Mutating an antibody Fv against a HicA family toxin

The target was a bacterial HicA family toxin from a type II toxin-antitoxin system. Its binding site spanned several strands, nearby loops and one face of a helix.

Target sequence: MTRLPRVTGRELVGALQRAGYRLTHIRGSHHYLRRGEGPGLVVVPVHGNRDLPTGTLRAILRQAGIAPELLLPRMLAWRGASTQRCR

Starting design: VH: QVQLVQSGAEVKKPGASVKVSCKASGYTSDNSQINWVRQAPRQGLEWMGMITDDLDLTRYAQKFKDRVTMTRDTSTSTVYMELSSLRSEDTAVYYCARKDYDDDDDDGSEYWGQGTLVTVSS VL: DIVMTQTPLSLSVTPGQPASISCRSSESLVDFEGYTLLYWYLHKPGQPPQLLIYLASNRASGVPDRFSGSGSGTDFTLKISRVEAEDVGVYYCMQSLEFPYTFGGGTKVEIK

Structure prediction before any mutation:
């Protein structure tokens, strides 16, 4: 099993939007995102600040066509920008 | 059971702004989507936009994009819809509608506020 | 935007008789997960809209079983098997497949 970071659905939606996906609709907790000319929609369950199960995260990355390794640096860099804003 | 109570009717001049509140009481979930829908006299229902409780994520219909702002106050369980640069065609009853989702599935549960009449007179 | 077209614009029904309302969308309302994101509402004067049918065919809680929804893709029907006085109002279909969510133009149901 590839070691994936612990991320929430909220964080993943943010990362996908920064990668050019747009939110198209919401059904229940499921947030639907589409990359303009991409192959299709990606569905992300969002449950407040709870981390996504590893299997769910892996499935979403597969749907988005993103290798897990390529996403890891972006998730870590994002965390540094927003969570490290000390005031 | 959840109840949504909206602020009272308002009379405005063209060019003014209005801010309608929608307060939830009773048990509420951590995750919800609040939609704003209006109906002008003798017209159909019109979706204006939505805000989520869990993300502060907003989406607005293009027609309102430059004039509408939706915000929330978690400490009071209240959502606000502000519409600026009012025109006479903005005279309508404005509704908030809340869908709670603790689970992944849409189970048909949603709650509506009583409606807020906004009258814009020239 | 997805355009929702309802027919008829109005319907006058004898109490106890059936009624049928059609809704057509400009695009298929079937999402990636196979759900059909079509909803039916009843709006009575002086009251907020009431959800009747969700996901094309499921009755919302508390909605009488005389209401039924059917259809998929782009063509949808709401049926009322026996119209009662309390069913008077304007019926709307709505899609939630993509923002902006859009309503049909409405169908006014009256009692003869």

Residues are numbered sequentially along each chain, not by an antibody scheme, and binder residues are marked VH or VL. The structures and binding changes described here all came from computation, and none was measured.

1. The first candidate changed VH glutamate 110 to isoleucine, at a CDR-H3 position with no steady target contact. Next to the starting design, it was predicted to bind about equally well and was not kept. Isoleucine made no steady contact either, so the position probably lay too far from the target to matter.

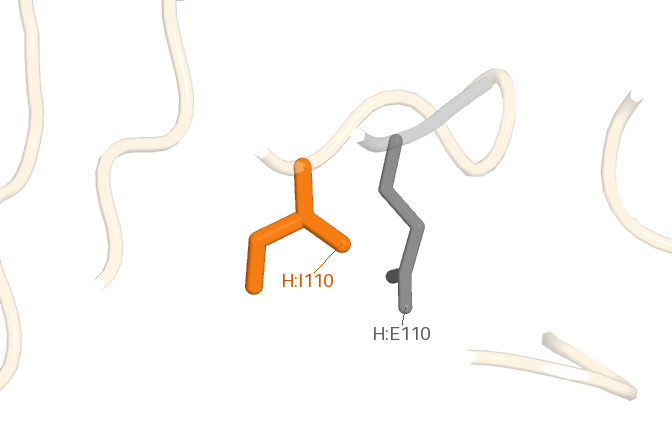
VH glutamate 110 to isoleucine, with the old side chain gray and the new one orange; target residues, blue in close-ups, are too distant to appear here. Only one of the repeated predictions is pictured each time, with dashes for its possible hydrogen bonds; the text follows the consensus of the predictions, so the two can differ.

2. VH methionine 50 to phenylalanine in CDR-H2 was paired with VL tyrosine 35 to arginine in CDR-L1. The methionine had grazed target Leu23 and Ile26, and the tyrosine had rested against target Arg27. The pair made predicted binding weaker and was dropped. No reliable pose emerged. Repulsion between arginines or crowding by the rigid phenylalanine could have been responsible.

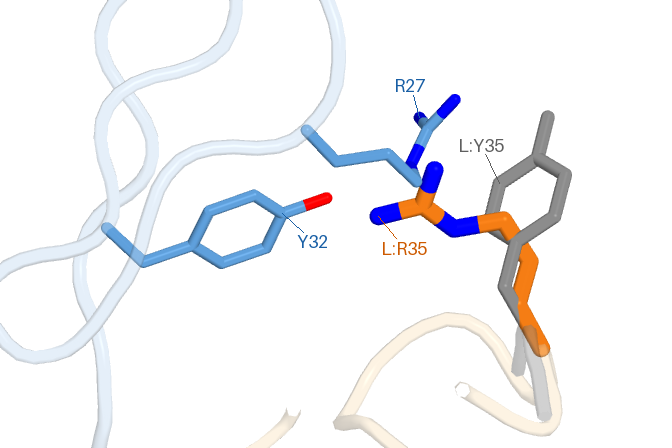
VL tyrosine 35 to arginine, overlaid on the earlier pose, with target Arg27 and Tyr32.

3. VH leucine 55 to glutamine in CDR-H2 came with VL phenylalanine 99 to glutamine in CDR-L3. The leucine had touched target Arg10, while the phenylalanine had covered target Leu23, Thr24 and His25 and formed a backbone-to-backbone hydrogen bond with Thr24. Predicted affinity fell, and both mutations were discarded. The new contacts were uncertain. Losing an aromatic cover over the strand plausibly hurt, though neither mutation was tested alone.

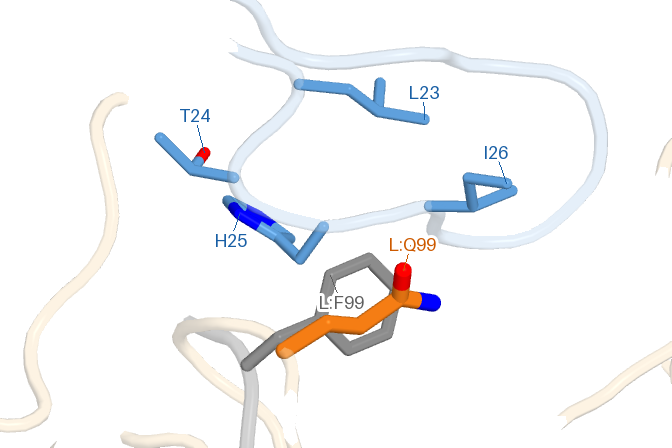
VL phenylalanine 99 to glutamine, with target Leu23, Thr24, His25 and Ile26.

4. This candidate combined VH leucine 55 to phenylalanine, beside target Arg10, with VL aspartate 31 to arginine in CDR-L1. The aspartate had hydrogen-bonded to target Tyr32. The candidate was expected to bind worse than the best design so far and was set aside. It could not be placed confidently. Arginine cannot replace aspartate as a hydrogen-bond acceptor and might have repelled target Arg27, but the phenylalanine may also have contributed.

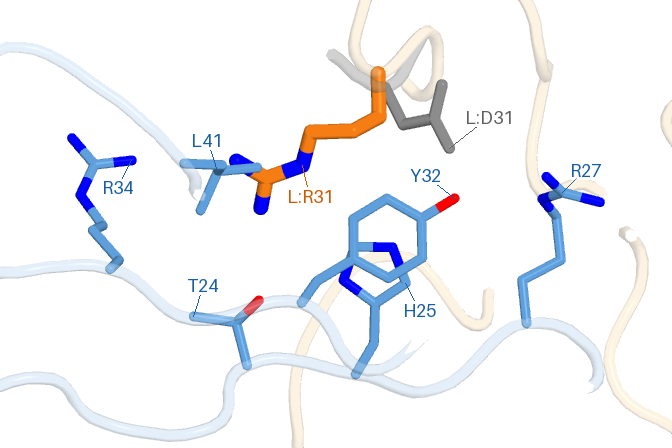
VL aspartate 31 to arginine, overlaid on the earlier pose, with target residues including His25, Arg27, Tyr32 and Arg34.

5. VL aspartate 31 to valine altered the same partner of target Tyr32, this time alone. It made modelled binding weaker and was not kept. The pose was unresolved. Valine is close to aspartate in size, which suggested that the missing carboxylate mattered more than bulk.

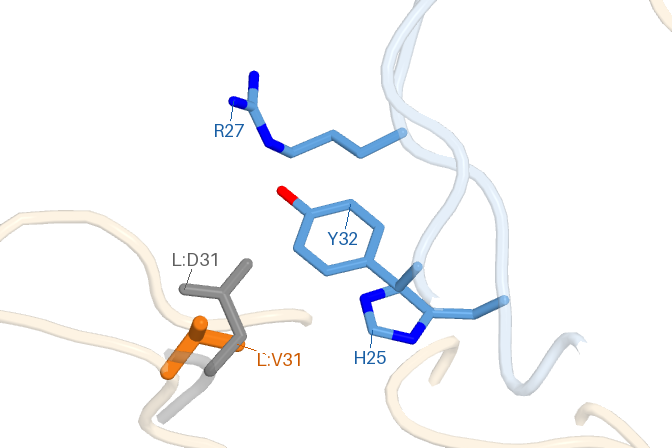
VL aspartate 31 to valine, overlaid on the earlier pose, with target His25, Arg27 and Tyr32.

6. VL leucine 37 to arginine replaced a CDR-L1 side chain lying against target His25 and Arg27. Computed affinity fell, so leucine stayed. No dependable contacts could be assigned, but a long, positive side chain was probably unwelcome so close to target Arg27.

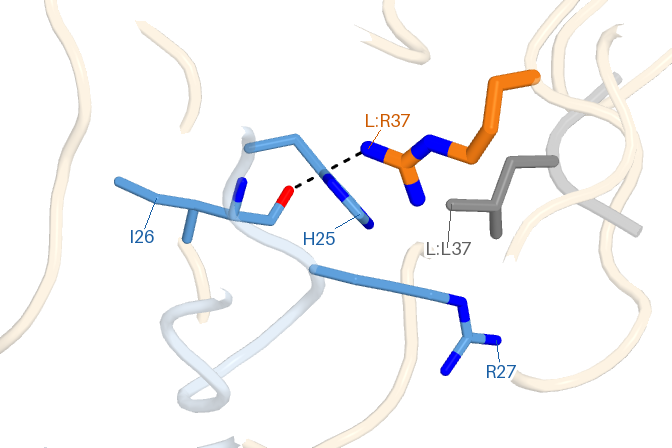
VL leucine 37 to arginine, with target His25, Ile26 and Arg27.

7. VH leucine 55 to isoleucine reshaped the side chain resting on target Arg10. The candidate was predicted to bind about as well as the best design so far and was not adopted. Isoleucine held no steady contact, while VH Asp54 now met target Arg10, perhaps offsetting the loss.

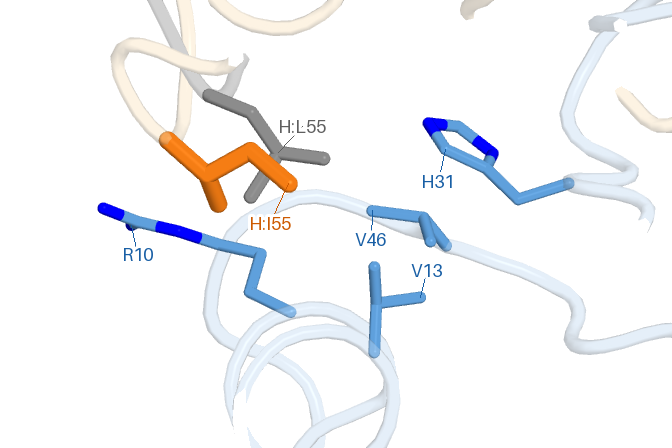
VH leucine 55 to isoleucine, with target Arg10, Val13, His31 and Val46.

8. VH aspartate 102 to arginine reversed a CDR-H3 charge that had only brushed target His47. It made little difference to predicted binding and was left behind. The arginine skimmed target His47 and Arg50. Elsewhere, VH Leu57 lost its packing against target Leu23, and VH Arg59 approached the similarly charged target Arg22. Tolerance of a charge reversal suggested a peripheral position.

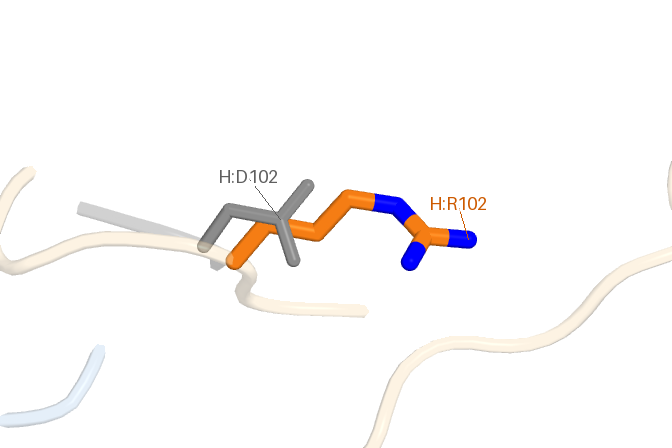
VH aspartate 102 to arginine, with no target residue near enough to draw.

9. VL aspartate 31 to tryptophan put a large aromatic group in place of the hydrogen-bond partner of target Tyr32. Expected affinity fell, and the mutation was rejected. No trustworthy pose was found. With basic, small nonpolar and aromatic replacements all in weaker candidates, the position appeared to favor a compact acid.

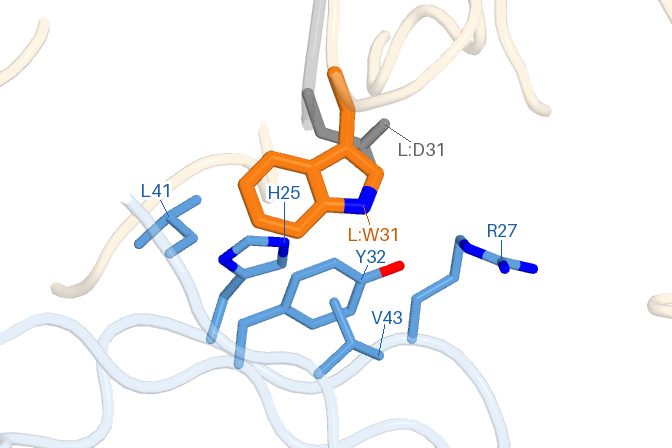
VL aspartate 31 to tryptophan, overlaid on the earlier pose, with target His25, Arg27, Tyr32, Leu41 and Val43.

10. VH aspartate 54 to alanine in CDR-H2 accompanied VL tyrosine 101 to phenylalanine in CDR-L3. The aspartate had lightly touched target Arg10, His31 and Val46. The tyrosine had leaned on target His25 and hydrogen-bonded to the backbone of target Ile26. The candidate was modelled to bind worse and was dropped. Its placement was uncertain. Removing the tyrosine hydroxyl may have cost that bond, although losing an acid near target Arg10 could also explain the result.

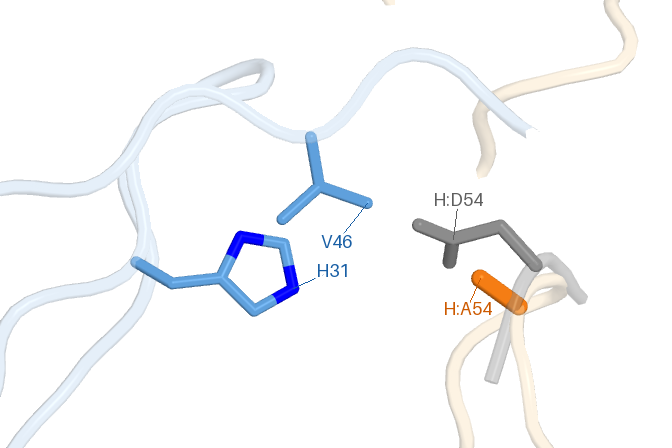
VH aspartate 54 to alanine, overlaid on the earlier pose, with target His31 and Val46.

11. VL glutamate 33 to leucine changed a CDR-L1 residue that had formed a salt bridge with target Arg27, hydrogen-bonded to target His30 and Tyr32, and lain against that tyrosine. It made predicted binding weaker and was discarded. The complex had no well-defined arrangement. Leucine can supply neither a salt bridge nor side-chain hydrogen bonds, which likely explained the decline.

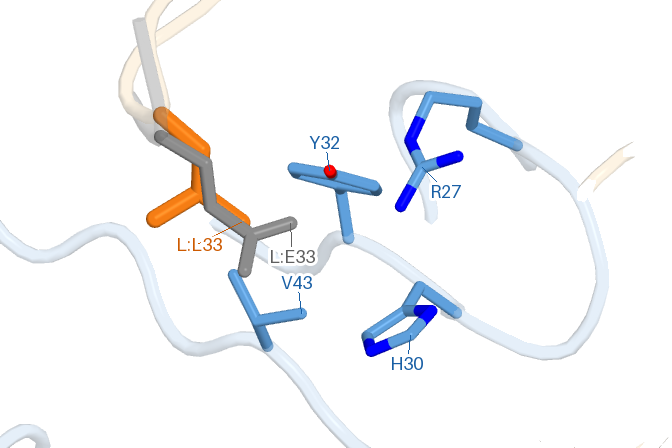
VL glutamate 33 to leucine, with target Arg27, His30, Tyr32 and Val43.

12. VL leucine 37 to aspartate returned to the position against target His25 and Arg27. Predicted affinity rose, and this became the best design so far. Aspartate only grazed those residues, while VL Glu33 gained packing against target His30 and VH Arg59 drew near the like charge of target Arg22. Given the opposite result with arginine, negative charge probably suited the surroundings of target Arg27, even without a direct salt bridge from this position.

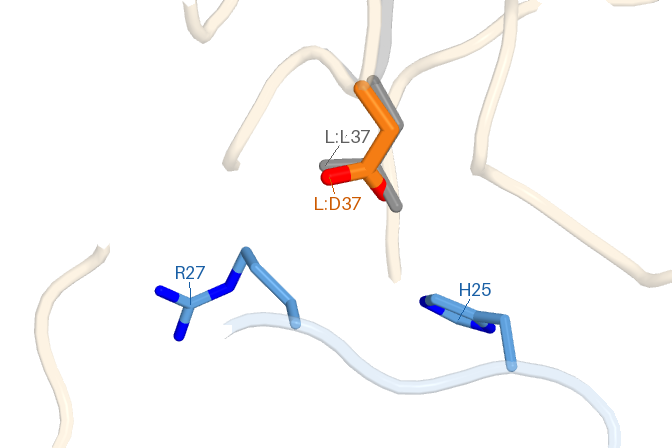
VL leucine 37 to aspartate, with target His25 and Arg27.

13. With VL Asp37 in place, VH leucine 57 to threonine changed a CDR-H2 residue that now only skimmed target Val13, Gln17, Leu23 and His31. The candidate was computed to bind about equally well and was not retained. Threonine brushed target Ile26 and His31. VH Asn31 lost its contacts with target His47 and Gly48, and VH Tyr101 its packing against target Ser29. Exchanging one set of faint contacts for another apparently mattered little, as did the losses elsewhere.

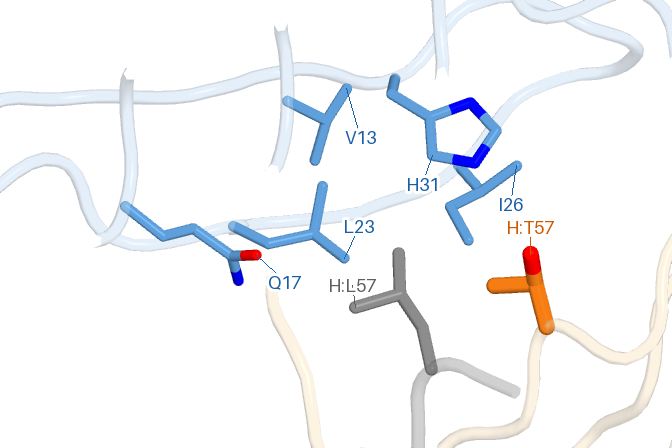
VH leucine 57 to threonine, with target Val13, Gln17, Leu23, Ile26 and His31.

14. VL glutamate 33 to glutamine swapped acid for amide in the residue engaging target Arg27, His30 and Tyr32. It made predicted binding much weaker and was rejected. No reliable pose remained. Glutamine keeps roughly the same shape and can still hydrogen-bond, so this result, alongside that for leucine, pointed to a need for negative charge.

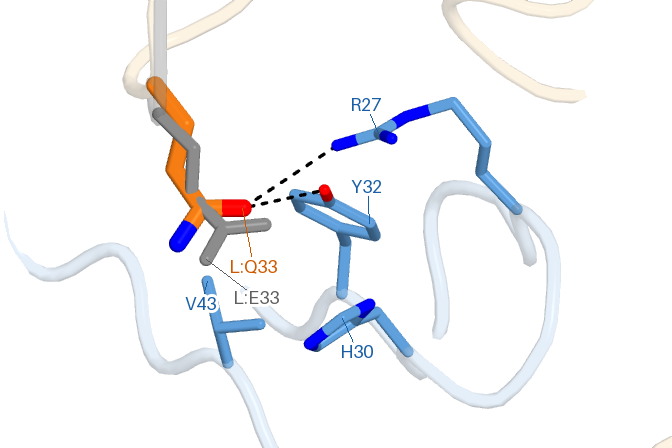
VL glutamate 33 to glutamine, with target Arg27, His30, Tyr32 and Val43.

15. VH asparagine 31 to glycine altered a CDR-H1 residue that had rested on target His47 and hydrogen-bonded to the backbone of target Gly48. Modelled affinity rose sharply, and the mutation joined VL Asp37 in the best design so far. Glycine scarcely reached target Arg10, but VH Asp30 gained a backbone hydrogen bond to Arg10 and settled against target Gly48. VH Gln33 also bonded to the backbone of target Ile26, while VH Tyr101 lost its packing against target Gly28. Glycine's small size and backbone freedom may have let its neighbors fit more closely.

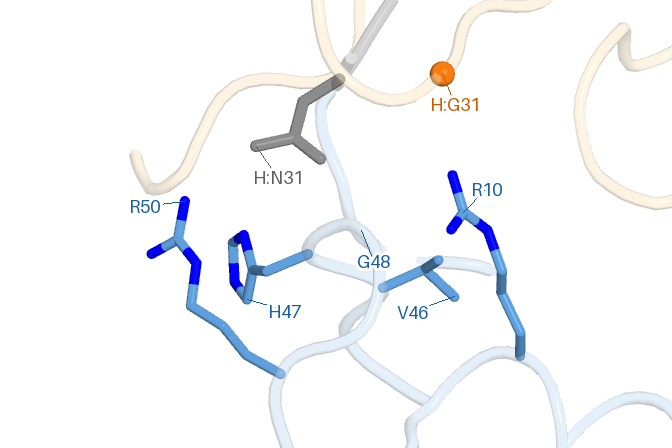
VH asparagine 31 to glycine, with target Arg10, Val46, His47, Gly48 and Arg50.

16. VH glutamine 33 to methionine in CDR-H1 was combined with VH leucine 57 to threonine. The glutamine had touched target Ile26 and hydrogen-bonded to its backbone, and the leucine had by now rested on target Gln17. The candidate was predicted to bind better than the best design so far, and both mutations were kept. Methionine lay against target Ile26 without the hydrogen bond. Threonine hydrogen-bonded to target Gln17 and packed against it and target Leu23. Either the nonpolar match or the new bond could have helped. Threonine had been neutral alone, but that was before VH Gly31, so the credit could not be assigned.

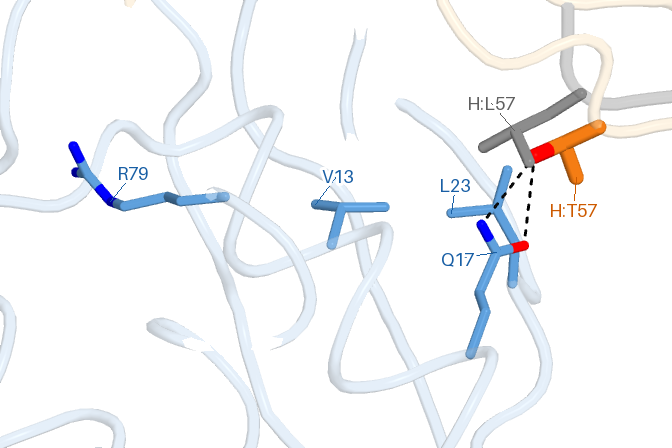
VH leucine 57 to threonine, with target Val13, Gln17, Leu23 and Arg79.

17. VH aspartate 103 to tyrosine in CDR-H3 came with VL tyrosine 35 to aspartate. The VH aspartate had grazed target Ser29 and His47, and the VL tyrosine had lain against target Arg27. Predicted affinity fell steeply, and neither mutation was kept. VH Tyr103 made backbone hydrogen bonds with target Ser29, and VL Asp35 both touched target Arg27 and formed a salt bridge with it, while VL Asp31 lost its packing against target Tyr32. These contacts did not explain so large a fall.

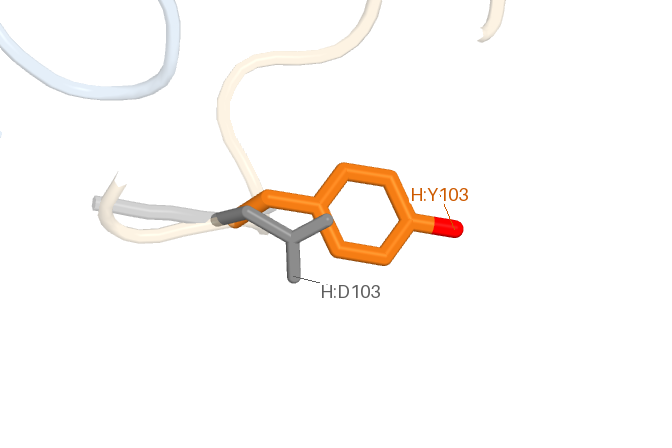
VH aspartate 103 to tyrosine, with no target residue near enough to draw.

The best design overall was candidate 16, which carried VH Gly31, Met33 and Thr57 with VL Asp37. It was predicted to bind far better than the start, with a confidently modelled interface.

Final design: VH: QVQLVQSGAEVKKPGASVKVSCKASGYTSDGSMINWVRQAPRQGLEWMGMITDDLDTTRYAQKFKDRVTMTRDTSTSTVYMELSSLRSEDTAVYYCARKDYDDDDDDGSEYWGQGTLVTVSS VL: DIVMTQTPLSLSVTPGQPASISCRSSESLVDFEGYTDLYWYLHKPGQPPQLLIYLASNRASGVPDRFSGSGSGTDFTLKISRVEAEDVGVYYCMQSLEFPYTFGGGTKVEIK

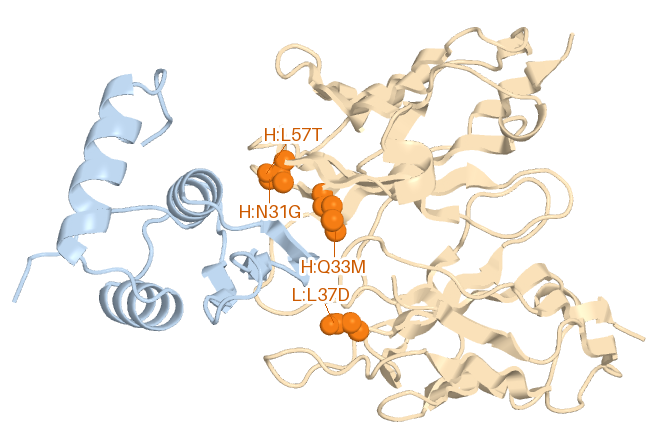
The whole final complex, with the target pale blue, the binder pale orange and the side chains that differ from the start as orange spheres.

The predictions favored an acidic cluster around target Arg27. VL Asp31, VL Glu33 and VH Asp105 formed salt bridges with it, and aspartate was preferred at VL 37. VL Asp31 and Glu33 also hydrogen-bonded to target Tyr32, and Glu33 to target His30. Aromatic residues flanked this cluster: VL Tyr35 against target Arg27, VL Phe99 and Tyr101 along the target strand from Leu23 to Ile26, and VH Tyr101 against target Ile26, Ser29, His31 and Val46.

On VH, the predictions favored glycine at 31 and, as a pair, nonpolar methionine at 33 against target Ile26 with small, polar threonine at 57 beside target Gln17. Target Arg10 was met by the VH Asp30 backbone, acidic VH Asp54 and nonpolar VH Leu55.

They disfavored removing the acid at VL 31 or 33, or placing arginine at VL 37. Replacing the aromatic residues at VL 35, 99 or 101 also looked risky, although each was changed only alongside another mutation. Even a new salt bridge to target Arg27 did not guarantee better predicted binding.